The target is the bifunctional inhibitor/plant lipid transfer protein/seed storage helical domain-containing protein of Amborella trichopoda.

Target sequence: MAKNVVLFFTLIVLGSSIAQQTPQCQEMQREEMVRDLTPCLSYLTADVNSPDTLCCSGVQNVNAGANSRDMRQSICVCLKEVANGILNLKDDRAAALPGLCGVKLNIPISKSTDCTK

Starting antibody Fv, with heavy (HC) and light (LC) chains each numbered sequentially: VH: QVQLVQSGAEVKKPGASVKVSCKASGYNIRYYPTSWVRQAPGQGIEWMGWINDEDGETNYAQKVQGRVTMTTDRSTSTAYMDLRSLRSDDTAVYYCARGRALIPPDEPPNSSMDVWGQGTTVTVSS VL: DVVMTQSPLSLPVTLGQPASISCRSSQSLLHSNGKNYLNWFQQRPGQSPRRLIYKASNRSSGVPDRFSGSGSGTDFTLKISRVEAEDVGFYYCMQSVEDSATFGGGTKVEIK

A model of the two together, with the target as the first chain:
């Protein structure tokens, strides 16, 4: 009886800890976000001085998907992954981008965001 | 709207060359390689290669290596596939497709092809 | 090169019934990042190919949920839960785990 109880607790704790403590970027979300934000690369890397219409449409699409806490957390993880994939990303431009596009995106575009909040 | 629009049908003689164009709209070709495939009449799809506009890197299928040149023109948002020394077995519909976005690291180079052109029929006959 | 083998080559189906297409690869399509790089494409008569499934099981945007992909390593399956008239055409698998892509030979789906 004690053996079975210990095994049961161990399995529950490991499964619960992994599933509950790690918000994830789903493959479909990642592909959509890459598509949405790729037009912003010229601005984010300082090749141009302002985001164009395609970039801002993409930012608006990302914002439109952030309609629940679970979605905001997964979008946060996706943004972090995308930001880490951008060679020569300018952090100040990433921070300014939503405002330049007229979007109140409550999730930062950053390599180092804590997505558990 | 993301789309790829290709040049019109071509009829060529053996030994000639053909250059197919693929105009991209709704995205920046600098950040997506362009892939090229072909489909002979009644046959499956054969991959020909890709070109990365950012650095000009290309990867060509062994079967067409030495006869194909892929290029891009960023100012017109257009990719080109130039196939030389044409043979009758080059008769096919040629397609361009959008390749993998260059943002996510650790993805294989051919992990996309999510948008396709309408196809360009090339007929090589004596 | 990775060889992709599809079966069946021809698949006559009844409207409203399920359909299943198999794709086998000569080498594992499981990348070191833990993902399977197998794609499914649909080519309707007279049209260019359209991507249905990527990374073995993820539907592309706008693809109906009656299409599903499954499998791992060397064995993959595309399923259509209820075939509709618009599903007629050819279906191709493609490996994208290497520098060069390889397509399967195709499966013709038609209404009997």
């Amino acid at each position: 009886m004690a053996k079975n109880v210990v095994l049961f607790f161990t399995l529950i704790v490991l499964g619960s800890s992994i599933a509950q403590q790690t918000p994830q970027c789903q493959e479909m979300q990642r592909e959509e976000m890459v598509r949405d934000l790729t037009p912003c690369l010229s601005y984010l890397t300082a090749d141009v001085n302002s985001p164009d219409t395609l970039c801002c449409s993409g930012v608006q699409n990302v914002n439109a998907g952030a309609n629940s806490r679970d979605m905001r957390q997964s979008i946060c993880v996706c943004l972090k992954e995308v930001a880490n994939g951008i060679l020569n990303l300018k952090d100040d431009r990433a921070a300014a981008l939503p405002g330049l596009c007229g979007v109140k995106l409550n999730i930062p575009i950053s390599k180092s965001t804590d997505c558990t909040k | 709207q993301v789309q790829l629009v290709q040049s019109g049908a071509e009829v060529k003689k053996p030994g000639a060359s053909v250059k197919v164009s693929c105009k991209a709209s709704g995205y920046n070709i600098r950040y997506y390689p362009t892939s090229w495939v072909r489909q002979a009449p009644g046959q499956g799809i054969e991959w020909m290669g890709w070109i990365n506009d950012e650095d000009g890197e290309t990867n060509y299928a062994q079967k067409v290596q030495g006869r194909v040149t892929m290029t891009t023109d960023r100012s017109t948002s257009t990719a080109y596939m130039d196939l030389r020394s044409l043979r009758s077995d080059d008769t096919a519909v040629y397609y361009c497709a959008r390749g993998r976005a260059l943002i996510p690291p650790d993805e294989p180079p051919n992990s996309s092809m999510d948008v396709w052109g309408q196809g360009t029929t090339v007929t090589v006959s004596s | 090169d990775v060889v992709m083998t599809q079966s069946p080559l021809s698949l006559p189906v009844t409207l409203g019934q399920p359909a299943s297409i198999s794709c086998r690869s000569s080498q594992s399509l499981l990348h070191s990042n833990g993902k399977n790089y197998l794609n499914w494409f649909q080519q309707r008569p007279g049209q260019s190919p359209r991507r249905l499934i990527y990374k073995a099981s993820n539907r592309s945007s706008g693809v109906p949920d009656r299409f599903s992909g499954s499998g791992s390593g060397t064995d993959f399956t595309l399923k259509i839960s209820r075939v509709e008239a618009e599903d007629v055409g050819f279906y191709y698998c493609m490996q994208s785990v290497e520098d060069s892509a390889t397509f399967g030979g195709g499966t013709k789906v038609e209404i009997k």

All structures and binding outcomes here are predicted by computation, and none has been measured.

## Variant 1

Q: HC I103, in CDR-H3, rests against target V34, L41 and I86, while LC N58, in CDR-L2, meets target E27. What follows from HC I103N with LC N58H?

A: Predicted binding is sharply reduced, and the starting design remains the incumbent. The complex cannot be modelled reliably. A polar amide probably suits that hydrophobic patch poorly, though the LC swap may contribute.

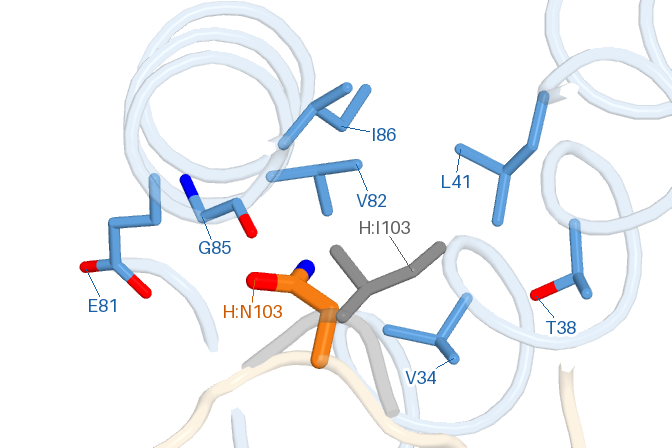
HC I103N overlaid on the earlier pose near target V34, L41 and I86, with the old side chain gray, the new orange and target residues blue. These views use one predicted model apiece and draw its polar contacts as dashes; the text counts only contacts that most of the models share.

## Variant 2

Q: What if HC I103L, at that same patch, joins HC N28S (CDR-H1) and LC E98D (CDR-L3), where neither original residue has a lasting contact?

A: Predicted binding is essentially unchanged, so the incumbent stays. HC L103 touches target V34, L37, T38, V82 and I86, HC S28 grazes target L54, and LC D98 remains unengaged. Leucine apparently preserves the hydrophobic fit.

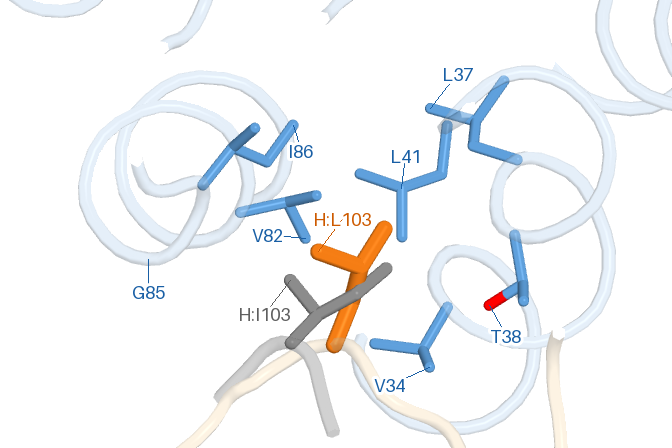
HC I103L among target V34, L37, T38, V82 and I86.

## Variant 3

Q: HC Y31 (CDR-H1) touches target T38 and L41 and hydrogen-bonds to the S42 backbone. Framework LC Y54 hydrogen-bonds to target E31, and HC I103 occupies the hydrophobic patch. How do HC Y31L, HC I103Q and LC Y54F fare?

A: The trio is computed to be highly unfavorable and is dropped. No dependable structure emerges. Removing two hydroxyls and making HC 103 polar are both plausible costs.

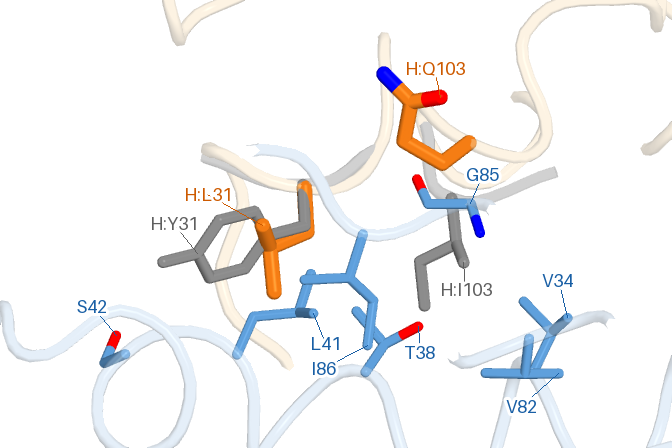
HC I103Q and Y31L overlaid on the earlier pose near target V34, T38, L41 and S42.

## Variant 4

Q: HC P104 (CDR-H3) only brushes target V34. LC K35 (CDR-L1) forms a salt bridge with target E27, close to the positive target R30. What do HC P104L and LC K35R do?

A: The modelled interaction gets stronger, making this the incumbent. HC L104 lies against target R30 and V34, while LC R35 keeps the salt bridge and the like-charged neighbor. Leucine's reach may bury more surface, but either swap could be responsible.

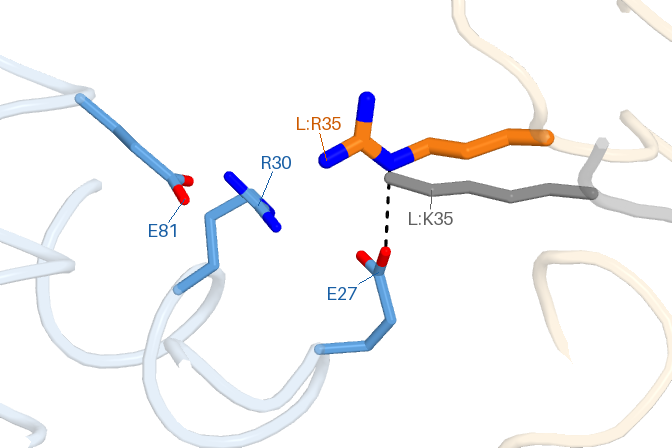
LC K35R beside target E27, R30 and E81.

## Variant 5

Q: HC I103 now touches target V34, V82 and I86, whereas HC R100, also in CDR-H3, has no consistent partner. What comes of HC R100M with HC I103L?

A: The pair is predicted to be tolerated, without clear gain, and is not kept. HC L103 adds target L41, and HC M100 stays unengaged. Again, leucine and isoleucine look roughly interchangeable.

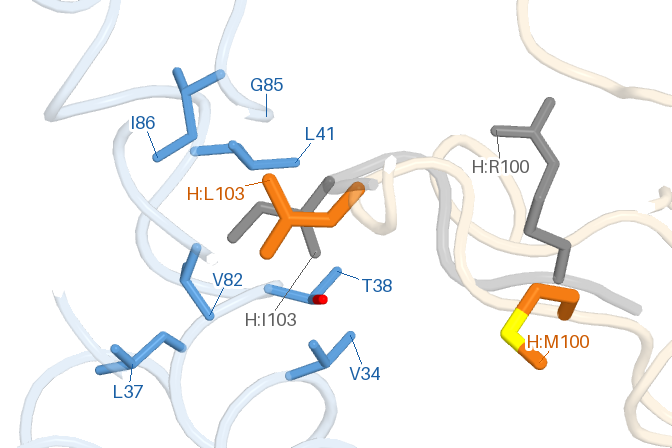
HC I103L and R100M with target V34, L41, V82 and I86.

## Variant 6

Q: Suppose HC I103L comes instead with HC L102R (CDR-H3) and LC S96A (CDR-L3). Of the old residues, only the isoleucine steadily touches the target. What happens?

A: This variant is predicted to bind better and becomes the incumbent. HC L103 spans target V34, L37, T38, L41, V82 and I86, and HC R102 reaches target L41. HC R30 gains a hydrogen bond to target S42, while HC L104 leaves target R30. Since earlier variants with HC I103L made little difference, the gain probably involves its companions.

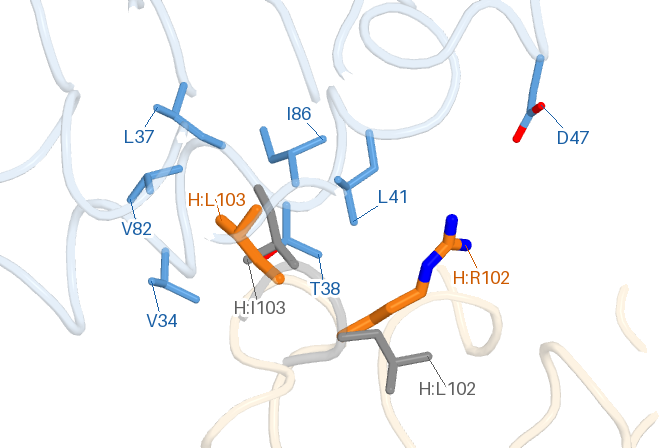
HC I103L and L102R with target V34, T38, L41 and D47.

## Variant 7

Q: With HC L103 covering that patch and LC Y54 hydrogen-bonded to target E31, what is the effect of HC L103M plus LC Y54R?

A: They are predicted to be severely damaging, and the incumbent stands. The binding arrangement is too uncertain to interpret. Methionine is still hydrophobic, so its shape, the loss of the tyrosine, or both may be at fault.

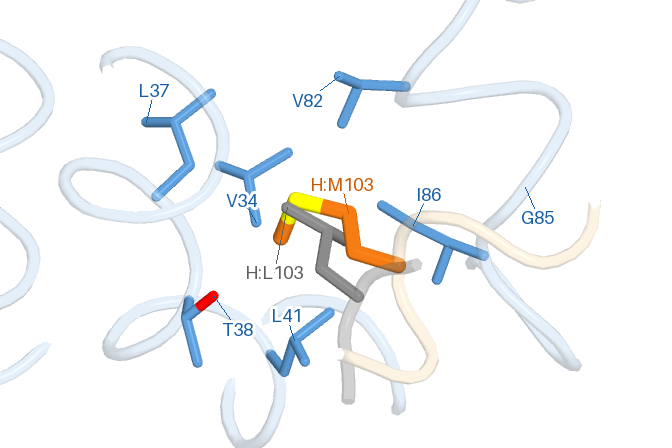
HC L103M near target V34, L37, L41 and I86.

## Variant 8

Q: HC R30 (CDR-H1) bonds to target S42 and D47, HC L103 fills the patch, and HC D106 (CDR-H3) skims target R30. Where do HC R30L, L103T and D106T lead?

A: The modelled interaction gets much weaker, so none is kept. HC L30 loses both hydrogen bond and salt bridge, and HC T106 finds no partner. HC T103 hydrogen-bonds to target T38 but touches only T38 and L41. That bond seems poor compensation for the combined losses.

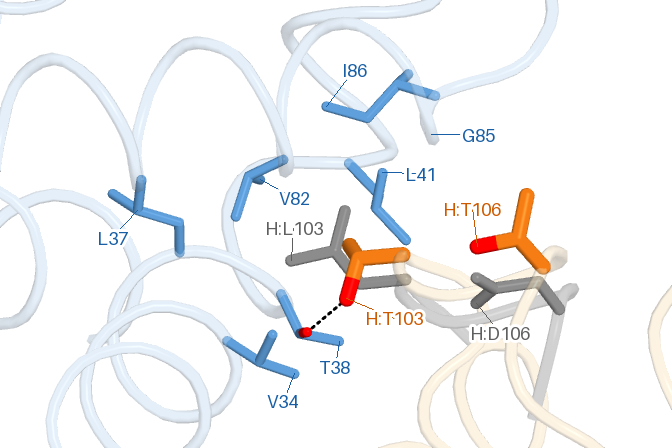
HC L103T and D106T with target V34, T38, L41 and I86.

## Variant 9

Q: HC Y32 (CDR-H1) leans on target T38, and HC R100 still lacks a partner. How does the design respond to HC Y32H with HC R100M?

A: Predicted binding is improved, and both swaps enter the incumbent. HC H32 meets target R35, and HC M100 reaches target V34. HC L104 gains target V82 and G85, and HC E107 gains target R30, although HC R30 loses its bonds and HC R102 leaves target L41. The loops may have settled differently. Methionine made no contact in variant 5, so any benefit from it probably depends on context.

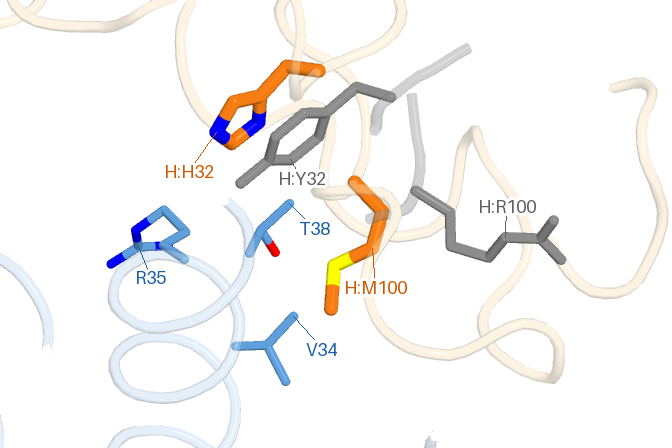
HC Y32H and R100M beside target V34, R35 and T38.

## Variant 10

Q: In CDR-H3, HC A101 sits against target R35 and T38, and HC L103 against target V34, L37, T38, L41 and I86. What about HC A101S with HC L103N?

A: Predicted binding is greatly reduced, leaving the incumbent in place. No trustworthy contacts are available. As in variant 1, asparagine facing nonpolar surface is a likely cause, though serine's share is unknown.

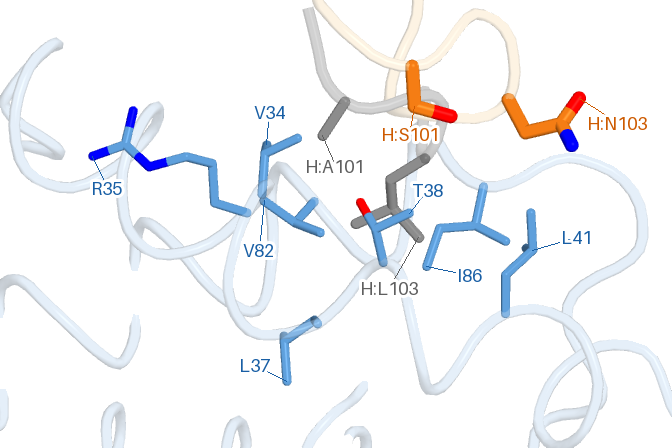
HC L103N and A101S overlaid on the earlier pose near target V34, R35, T38 and L41.

## Variant 11

Q: LC R35 touches target E27 and R30, pairing its charge with E27. HC D55 (CDR-H2) has no regular contact. What results from HC D55N and LC R35N?

A: The variant is predicted to bind far worse and is discarded. Its placement on the target is uncertain, but a short, neutral asparagine at LC 35 cannot form the salt bridge, which may explain the loss.

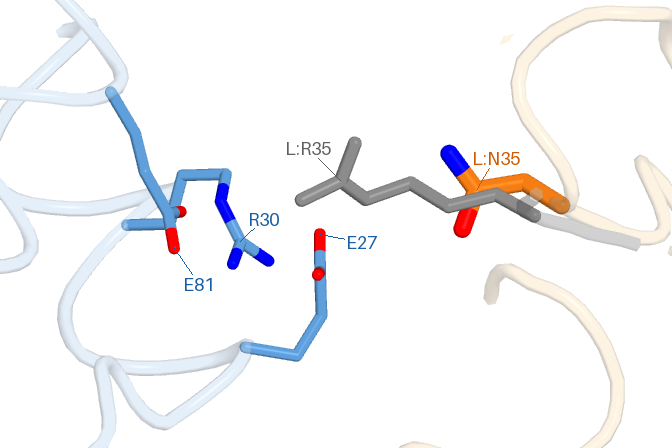
LC R35N near target E27, R30 and E81.

## Variant 12

Q: HC L104 nestles against target V34, V82, G85 and I86, and LC S61 (CDR-L2) grazes target M28. How do HC L104Y and LC S61F perform?

A: Together they are computed to be strongly unfavorable, and neither is retained. HC Y104 merely brushes target V82 and G85, and LC F61 is unengaged. HC R30 regains target D47, but HC Y31, M100 and L103 lose target P39, V34 and L37, respectively. The added bulk may unseat the neighboring residues.

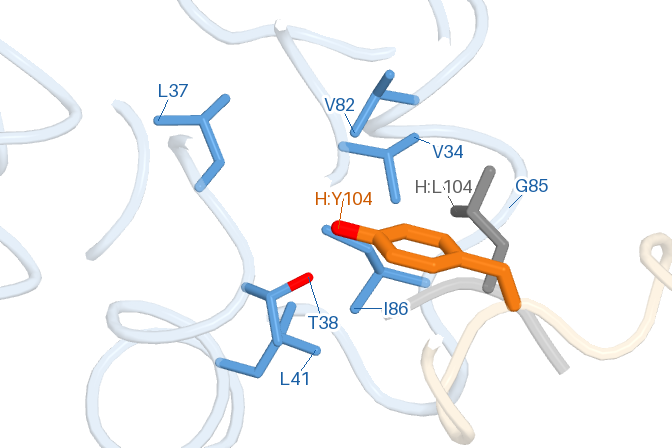
HC L104Y near target V34, V82, G85 and I86.

## Variant 13

Q: HC N28 now contacts target L54, and LC R35 lies along target E27 and R30. What do HC N28S and LC R35K bring?

A: The modelled interaction gets far weaker, and the incumbent holds. HC S28 only skims target L54. LC K35 keeps the salt bridge, but neither it nor HC E107 rests on target R30, and HC M100 loses target V34. Arginine's broad tip may matter beyond its charge. Yet HC N28S, tolerated in variant 2, now has a contact to lose.

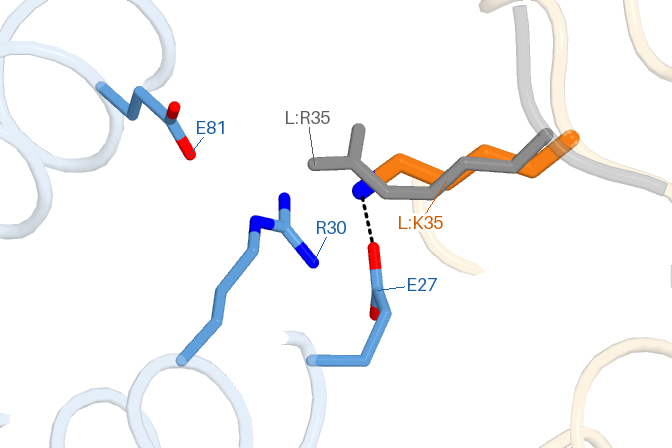
LC R35K beside target E27, R30 and E81.

## Variant 14

Q: HC L104 still meets target V34, V82, G85 and I86, and LC R35 still pairs with target E27. What happens with HC L104W and LC R35Q?

A: The combination is predicted to be very damaging and is rejected. No reliable complex is obtained. An oversized ring and a lost charge are both suspects, echoing variants 12 and 11.

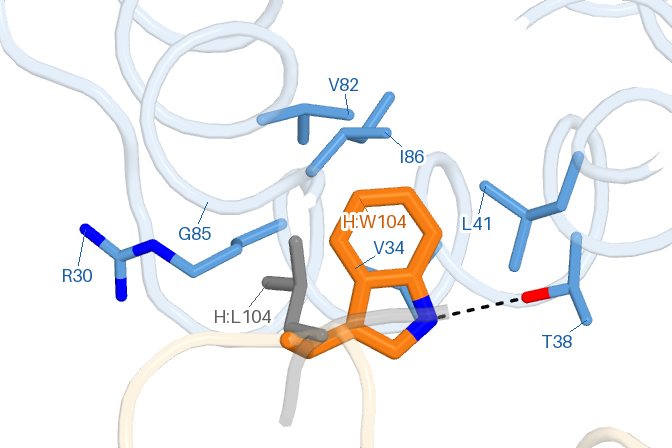
HC L104W near target V34, V82, G85 and I86.

## The resulting design

Variant 9 is the overall best, with a confidently modelled interface, and is predicted to bind far better than the start. It carries HC Y32H, R100M, L102R, I103L and P104L, plus LC K35R and S96A.

Final sequence: VH: QVQLVQSGAEVKKPGASVKVSCKASGYNIRYHPTSWVRQAPGQGIEWMGWINDEDGETNYAQKVQGRVTMTTDRSTSTAYMDLRSLRSDDTAVYYCARGMARLLPDEPPNSSMDVWGQGTTVTVSS VL: DVVMTQSPLSLPVTLGQPASISCRSSQSLLHSNGRNYLNWFQQRPGQSPRRLIYKASNRSSGVPDRFSGSGSGTDFTLKISRVEAEDVGFYYCMQAVEDSATFGGGTKVEIK

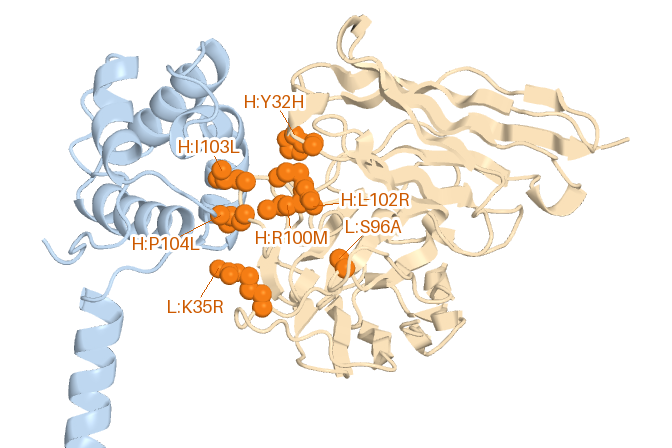
The final complex, with the target pale blue, the binder pale orange and side chains that differ from the start as orange spheres.

## What this target wants

The predictions favor a nonpolar CDR-H3 over target V34, L37, L41, V82 and I86: leucine or isoleucine at HC 103, leucine at HC 104 and, in this setting, methionine at HC 100. Alongside, HC Y31, H32 and A101 cover the helical stretch bearing target R35, T38 and P39.

They also favor complementary charges nearby. LC R35 and K55 pair with target E27, LC R51 with target E31, HC E107 with target R30, and HC D114 with target R35, while aromatic LC Y54 lies against both target glutamates.

Because swaps always come in groups, individual lessons remain inferences. With that caution, the predictions favor keeping arginine at LC 35 and tyrosine at LC 54, and avoiding polar side chains at HC 103 and large aromatic rings at HC 104.